A binder for this site on the DUF3108 domain-containing protein from unclassified Psychrosphaera had to satisfy several kinds of chemistry at once. The edge of a β-strand offered backbone hydrogen bonds, the neighbouring surface presented nonpolar side chains, and both acidic and basic residues lay around its rim. All structures and outcomes described here were computed, with the effect of each edit judged from a predicted complex rather than measured.

Target sequence: MQANTYDPLLVFEILRLNLSSKNFDTSYQVYDDAKIKDYLFVNEGTEVISTNVSEPECVKVTRVRKNSTRKTTFWFSEKYNFVPVKVLQKKDGDEVATMIIDSIELK

Starting binder sequence: MSESASAKLTLEVDPRNGRRPRVTFTASASGDGVDFTIEEFDFELDDDEREDLSDIRRVIKSLSIYLREVARARRRRRRR

This is the structural model for those sequences.
């Protein structure tokens, strides 16, 4: 019986909102794939990255897994209320997927 | 008149044999809902590929929630 168990989508929203409030938790209990897992995050500090539309300052965060070589790195942009503008997925040290925001339009 | 927010993103997937193309998503939200448009994500993923993309898919959903929040906030300032 878990008091603070999250679903996977909620965890990323909480992480985003915490960063906007200058808070960071390293672990969350998550109900994922019919199991309770520990999602572990490392805050790697801030950096400016280049995108097609801007050079936002971002907080670089990496999700690490205990039993896997998969690592997911997120660049949470301060400019867009800490929405990730880049995500890099690695496996066995290889970059296997990259997501980049090309544009954000507000009308 | 409706208020909207949208984002375009590029997802590159490297399946180690070079067979999978770059995939472009467009995510948009309006006062009425959230829509996704996928230009080249029309193939089956095996379990390994699905796990590789799991966190990225969650980020895309988080982006759509953000876009809806922005669209709703702008709608509250509706014009004639």
């Amino acid at each position: 019986m878990q008091a603070n168990t999250y679903d996977p989508l909620l965890v990323f929203e909480i992480l985003r909102l915490n960063l906007s409030s200058k808070n960071f938790d390293t672990s969350y209990q998550v109900y994922d794939d019919a199991k309770i897992k520990d999602y572990l995050f490392v805050n790697e500090g801030t950096e400016v990255i280049s995108t097609n539309v801007s050079e936002p300052e971002c907080v670089k965060v990496t999700r690490v897994r205990k039993n896997s070589t998969r690592k997911t790195t997120f660049w949470f942009s301060e400019k867009y209320n800490f929405v990730p503008v880049k995500v890099l997925q690695k496996k066995d040290g290889d970059e296997v997927a990259t997501m980049i925001i090309d544009s954000i339009e507000l009308k | 008149m409706s208020e909207s927010a949208s984002a375009k993103l590029t997802l590159e997937v490297d399946p180690r044999n070079g067979r999978r193309p770059r995939v472009t998503f467009t995510a948009s939200a309006s006062g009425d809902g959230v829509d996704f448009t996928i230009e080249e994500f029309d193939f089956e993923l095996d379990d390994d590929e699905r796990e590789d993309l799991s966190d990225i898919r969650r980020v895309i959903k988080s982006l759509s929630i953000y876009l809806r929040e922005v669209a709703r906030a702008r709608r509250r300032r509706r014009r004639r």

In the starting model of this 80-residue minibinder, the first strand paired with target residues 96 to 107, while the helix laid Ile56 and Val59 against a nonpolar patch around target Val87 and Met99. Residues belong to the binder unless assigned to the target.

The first variant combined Leu11Ile with Asp52Asn, and predicted affinity was essentially unchanged. In the strand, isoleucine kept leucine's contact with target Met99. In the helix, asparagine replaced a salt bridge to target Arg70 with a hydrogen bond, and backbone hydrogen bonds to target Gln89 appeared, so that charge pair seemed replaceable. The starting design remained the running best.

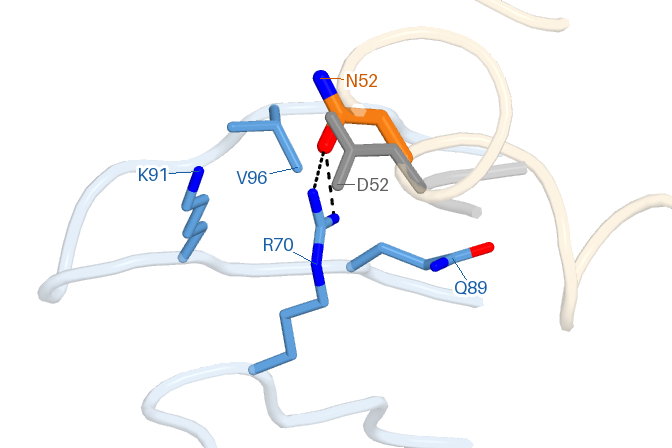
Asp52Asn is shown near target Arg70, Gln89, Lys91 and Val96, with the old side chain gray, the new one orange and target residues blue. In every panel, a dashed line is a polar contact in that particular model; the discussion ignores those that don't recur across predictions.

With Glu12Asp and Arg58Phe, computed binding went down. Asp12 retained the backbone pairing with target Thr98. On the helix, Arg58 had formed a salt bridge with target Asp32 and a hydrogen bond with target Tyr39; phenylalanine instead sat among target Phe12, Phe74, Phe76 and Pro84. This aromatic environment brought no net benefit, although either edit could have caused the decline.

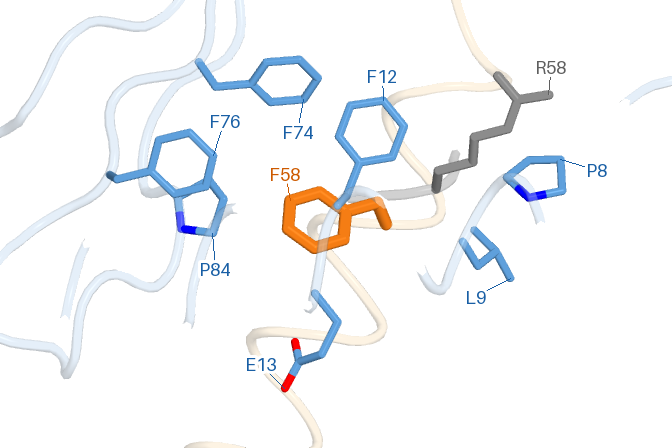
Arg58Phe is shown with target Phe12, Phe74, Phe76 and Pro84.

Arg58Pro together with Arg74Lys also scored below the running best. Lys74 preserved arginine's contacts with target Lys107, whereas Pro58 only rested against target Leu9 and Phe12. Proline lacks the amide hydrogen that a helix requires, so local distortion was a plausible cause.

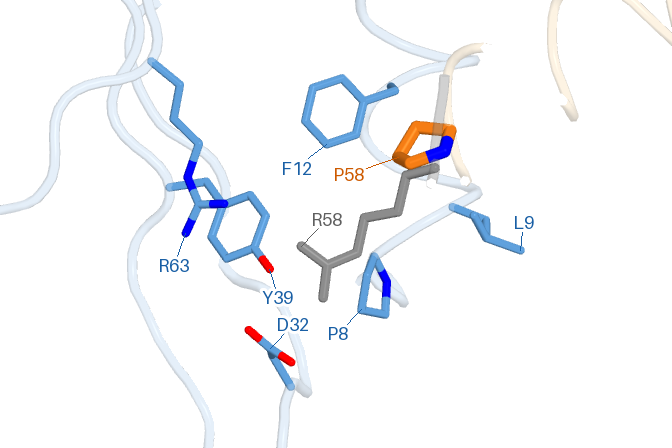
Arg58Pro is shown with target Leu9, Phe12, Asp32 and Tyr39.

For Ser4Gln with Ile56Val, predicted affinity was far lower. Ser4, in a loop ahead of the strand, had made a backbone hydrogen bond to target Lys107, and Ile56 had touched target Val87, Ala97 and Met99. Shortening this central side chain may have loosened the fit, but the variant could not be placed reliably on the target, leaving the cause uncertain.

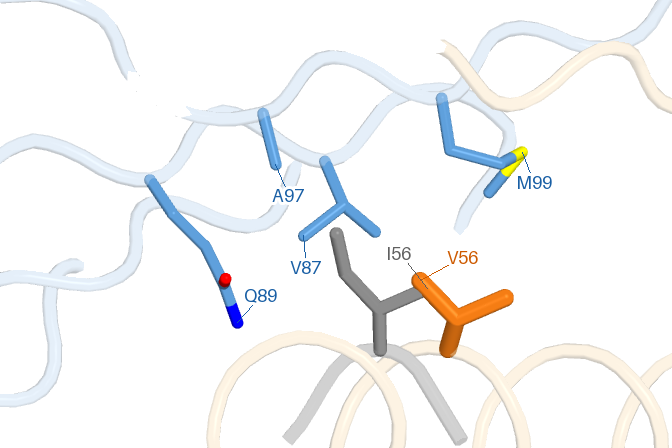
Ile56Val is shown with target Val87, Gln89, Ala97 and Met99.

Lys8Arg and Asp52Glu left computed binding about where it was. Arg8 kept the strand's backbone bonds to target Asp102 and Ser103. The longer Glu52 still paired with target Arg70, while Asp48 lost its salt bridges to target Arg70 and Lys91. This polar rim appeared to accept more than one arrangement.

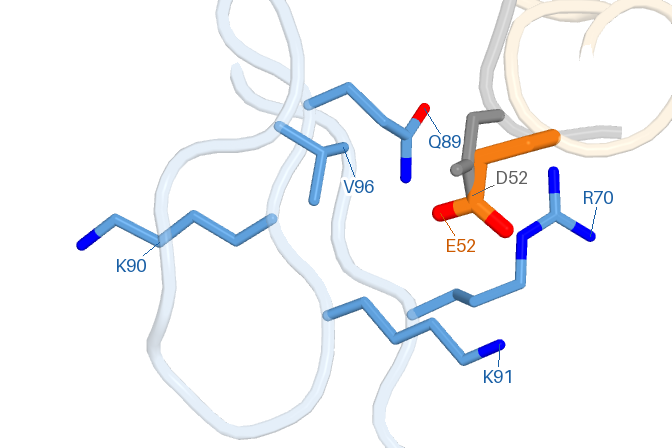
Asp52Glu is shown with target Arg70, Gln89, Lys91 and Val96.

The variant carrying Ser4Ala and Asp14Glu scored below the running best. Ala4 only grazed target Lys107, and Glu14 lost the backbone bond that aspartate had made to target Val96. The pairing thus seemed to fray at both ends of the strand, though the contacts did not show why.

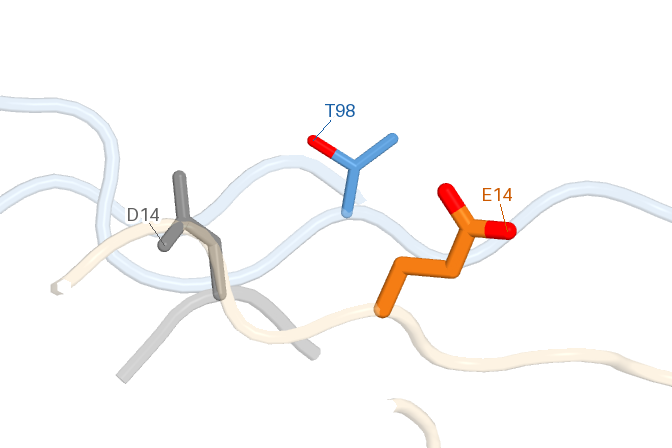
Asp14Glu is shown near target Thr98, with the old binder superimposed on the new pose.

Thr10Ile with Arg58Ile made little difference to predicted affinity. Ile10 traded a hydrogen bond to target Asp102 for simple contact, keeping its backbone bond to target Ile100. Ile58 gave up arginine's polar partners and lay against target Pro8, Leu9 and Phe12. The salt bridge therefore looked dispensable, perhaps because removing it also relieved repulsion from target Arg63.

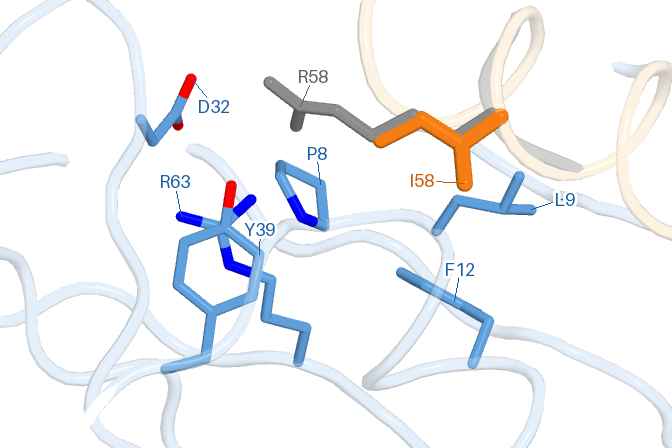
Arg58Ile is shown with target Pro8, Leu9, Phe12, Asp32 and Arg63.

When Asp14Leu was paired with Ile65Arg, computed binding went up, and this variant became the running best. Leu14 kept the backbone bond to target Val96 and added side-chain contact with target Glu95 and Val96. On the helix, Arg65 left target Leu9 but stayed against target Glu13. Both edits plausibly suited that acidic company, one removing a negative charge and the other adding a positive one, but their contributions could not be separated.

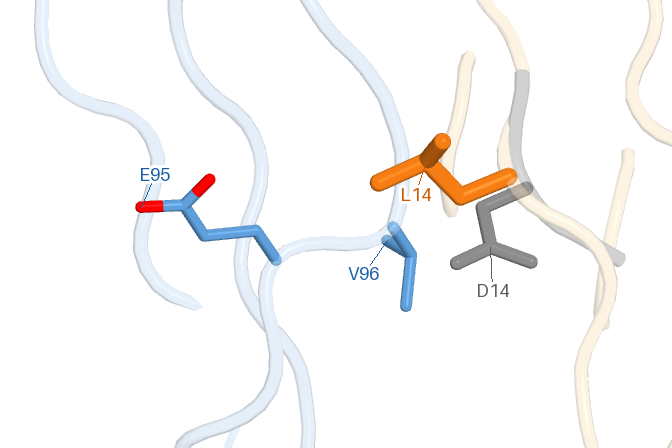
Asp14Leu is shown with target Glu95 and Val96.

On this new background, Leu53His and Arg58Met scored far below the running best. Leu53 had brushed target Ala97, whereas histidine found no lasting partner. Met58 retained contact with target Pro8 and Phe12 but lost the polar bonds. Since isoleucine had been tolerated without those bonds, suspicion fell on the polar ring at position 53, although the contacts did not explain so large a drop.

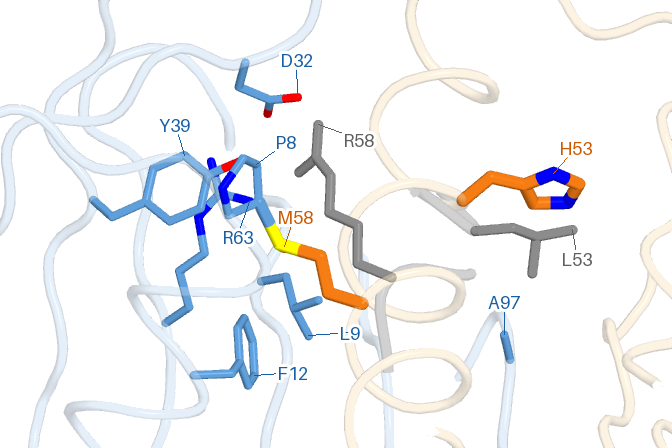
Arg58Met and Leu53His are shown with target Pro8, Phe12, Asp32 and Ala97.

Predicted affinity was lower with Leu9Asn and Leu53Gln. Leu9 had rested on target Ile101; asparagine touched both target Met99 and Ile101, and Gln53 remained marginal to the interface. Each edit put an amide beside nonpolar surface, where shedding water was probably costly.

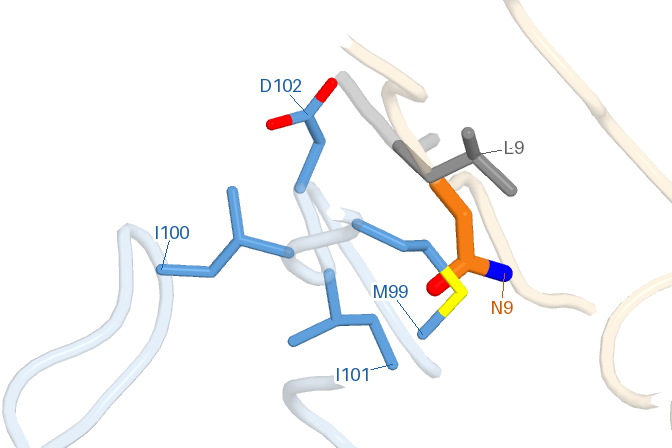
Leu9Asn is shown with target Met99, Ile100, Ile101 and Asp102.

Thr10Ile and Arg58Ile were then applied to the updated running best, and computed binding again held level. As before, Ile10 lay against target Asp102 and Ile58 against target Pro8, Leu9 and Phe12. The repeat supported the inference that neither original side chain's polar bonds were essential. The edits were not retained.

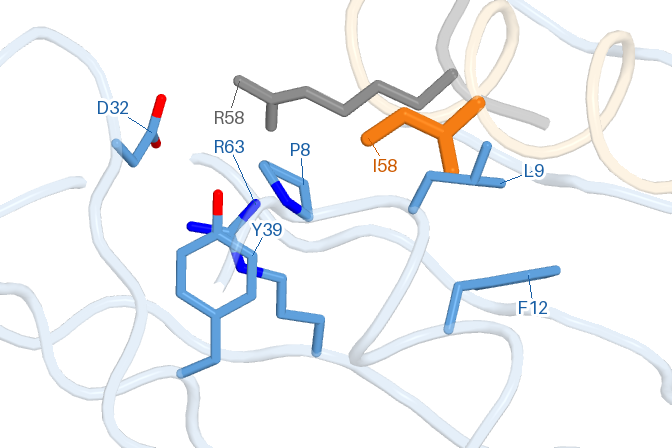
Arg58Ile is shown with target Pro8, Leu9, Phe12 and Tyr39.

Ile56Ser with Glu69Gln sent computed binding down. Serine hydrogen-bonded to target Gln89 and touched target Met99, but lost isoleucine's contacts with target Val87 and Ala97. Helix position 69 was peripheral before and after. The result was consistent with a preference for isoleucine at 56, though not with a simple size rule, since the valine variant had fared worse still.

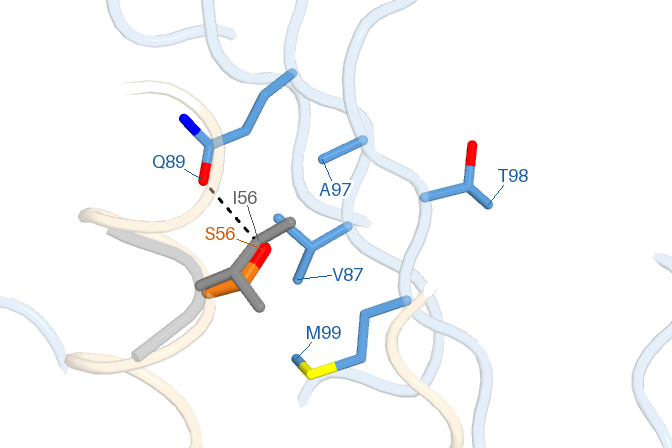
Ile56Ser is shown with target Val87, Gln89, Ala97 and Met99.

After Asp52Val and Val59Leu, predicted affinity was far lower, and no dependable binding geometry emerged. Val59 had been enclosed by target Phe74, Pro84, Val87 and Met99, where leucine may have been too large. Valine at 52, unlike the tolerated asparagine and glutamate, offered no polar group to target Arg70. Either edit could have been responsible.

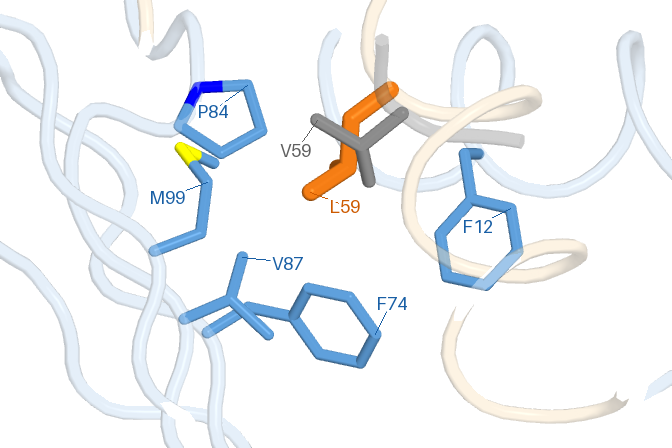
Val59Leu is shown with target Phe12, Phe74, Pro84, Val87 and Met99.

Glu12Tyr with Pro15Leu scored above the running best and replaced it. Tyrosine kept the backbone bond to target Thr98 and added side-chain contact with it, as suits an aromatic residue lying across a sheet. Position 15 had no persistent target contact either way, but removing proline may have helped the strand's own geometry.

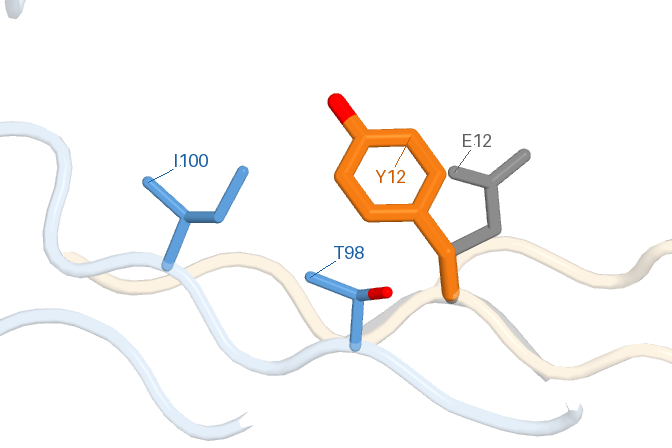
Glu12Tyr is shown with target Thr98 and Ile100.

The combination of Leu9Val and Arg65Asn produced no appreciable change in predicted affinity. Val9 touched target Ile101 and Ile104, where leucine had touched target Met99 and Ile101, and Asn65 lost the salt bridge to target Glu13. The pose also moved, with the strand sliding two residues along its partner. Neither the original register nor that salt bridge appeared essential, and the running best stood.

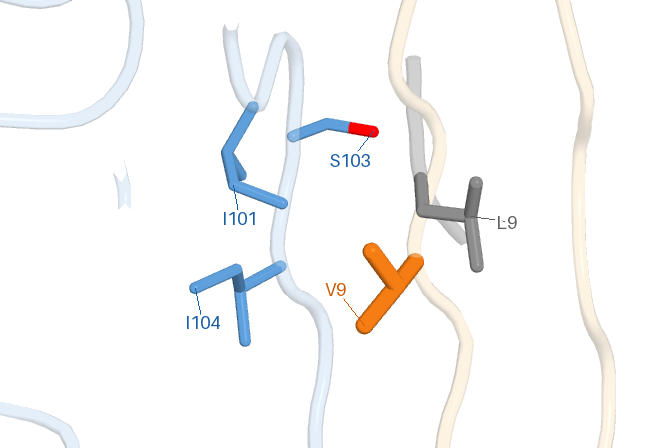
Leu9Val is shown with target Ile101, Ser103 and Ile104, with the old binder superimposed on the new pose.

With Ala5Lys and Ser62Met, predicted affinity was higher, giving a new running best. Strand position 5 stayed at the fringe. On the helix, Ser62 had scarcely reached target Leu9, whereas methionine extended to target Phe12, Glu13 and Pro84, probably filling unused space. The strand again slid by two residues, bringing Tyr12 opposite target Ile100, so the gain could not be assigned to methionine alone.

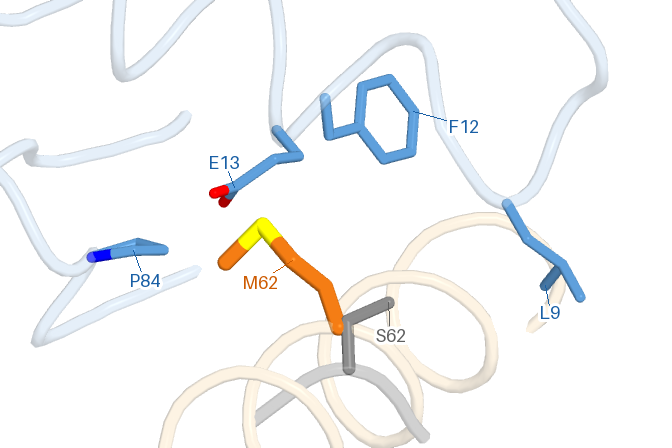
Ser62Met is shown with target Leu9, Phe12, Glu13 and Pro84.

Tyr12Asn and Ser54Ala drove computed binding down sharply. Asparagine kept the backbone bond to target Ile100 and gained a hydrogen bond to target Asp102, but lost the ring's contact with the isoleucine. On the helix, Ser54 had only skimmed target Arg65 and Gln89, and alanine made no sustained contact. Loss of aromatic cover seemed the likelier cause, in keeping with the earlier gain when tyrosine was introduced.

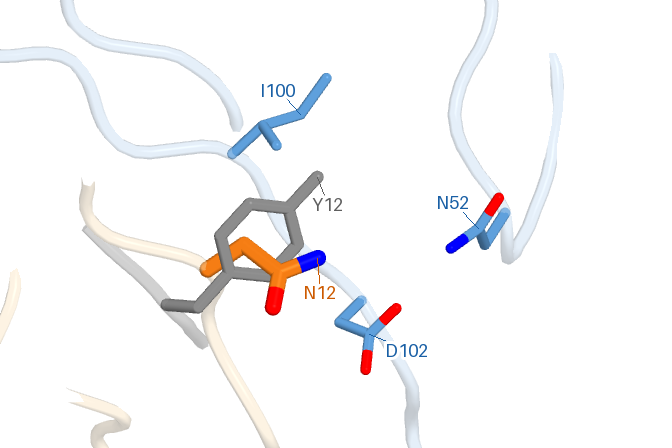
Tyr12Asn is shown with target Asn52, Ile100 and Asp102.

The best design overall thus carried Ala5Lys, Glu12Tyr, Asp14Leu, Pro15Leu, Ser62Met and Ile65Arg. Its predicted affinity was far higher than that of the starting design, and its interface was modelled with confidence.

Final binder sequence: MSESKSAKLTLYVLLRNGRRPRVTFTASASGDGVDFTIEEFDFELDDDEREDLSDIRRVIKMLSRYLREVARARRRRRRR

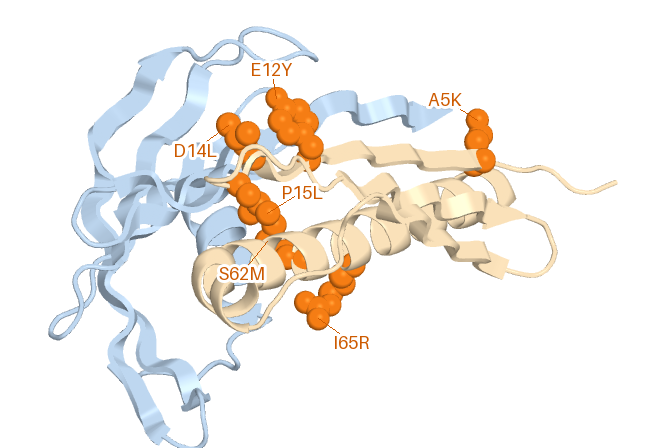
The whole final complex is shown with the target pale blue, the binder pale orange and side chains that differ from the start as orange spheres.

Taken together, the predictions favored a strand paired along target Thr98 to Lys107, with nonpolar side chains at 9 and 11, an aromatic at 12 and leucine rather than an acid at 14. On the helix they favored Ile56, Val59 and Met62 against the patch formed by target Phe12, Phe74, Pro84, Val87 and Met99, with a polar residue at 52 facing target Arg70. Asp55 bridged target Arg63 and Arg65 in both the starting and final models, but was never varied. Positions 10, 58 and 65 accepted the loss of particular polar bonds, although among the replacements at 58 only isoleucine held level. Because edits always came in pairs, the liabilities remained inferences: proline within the helix, polar residues at 9 and 53, small polar residues at 12, and changes of side-chain size at 56 or 59.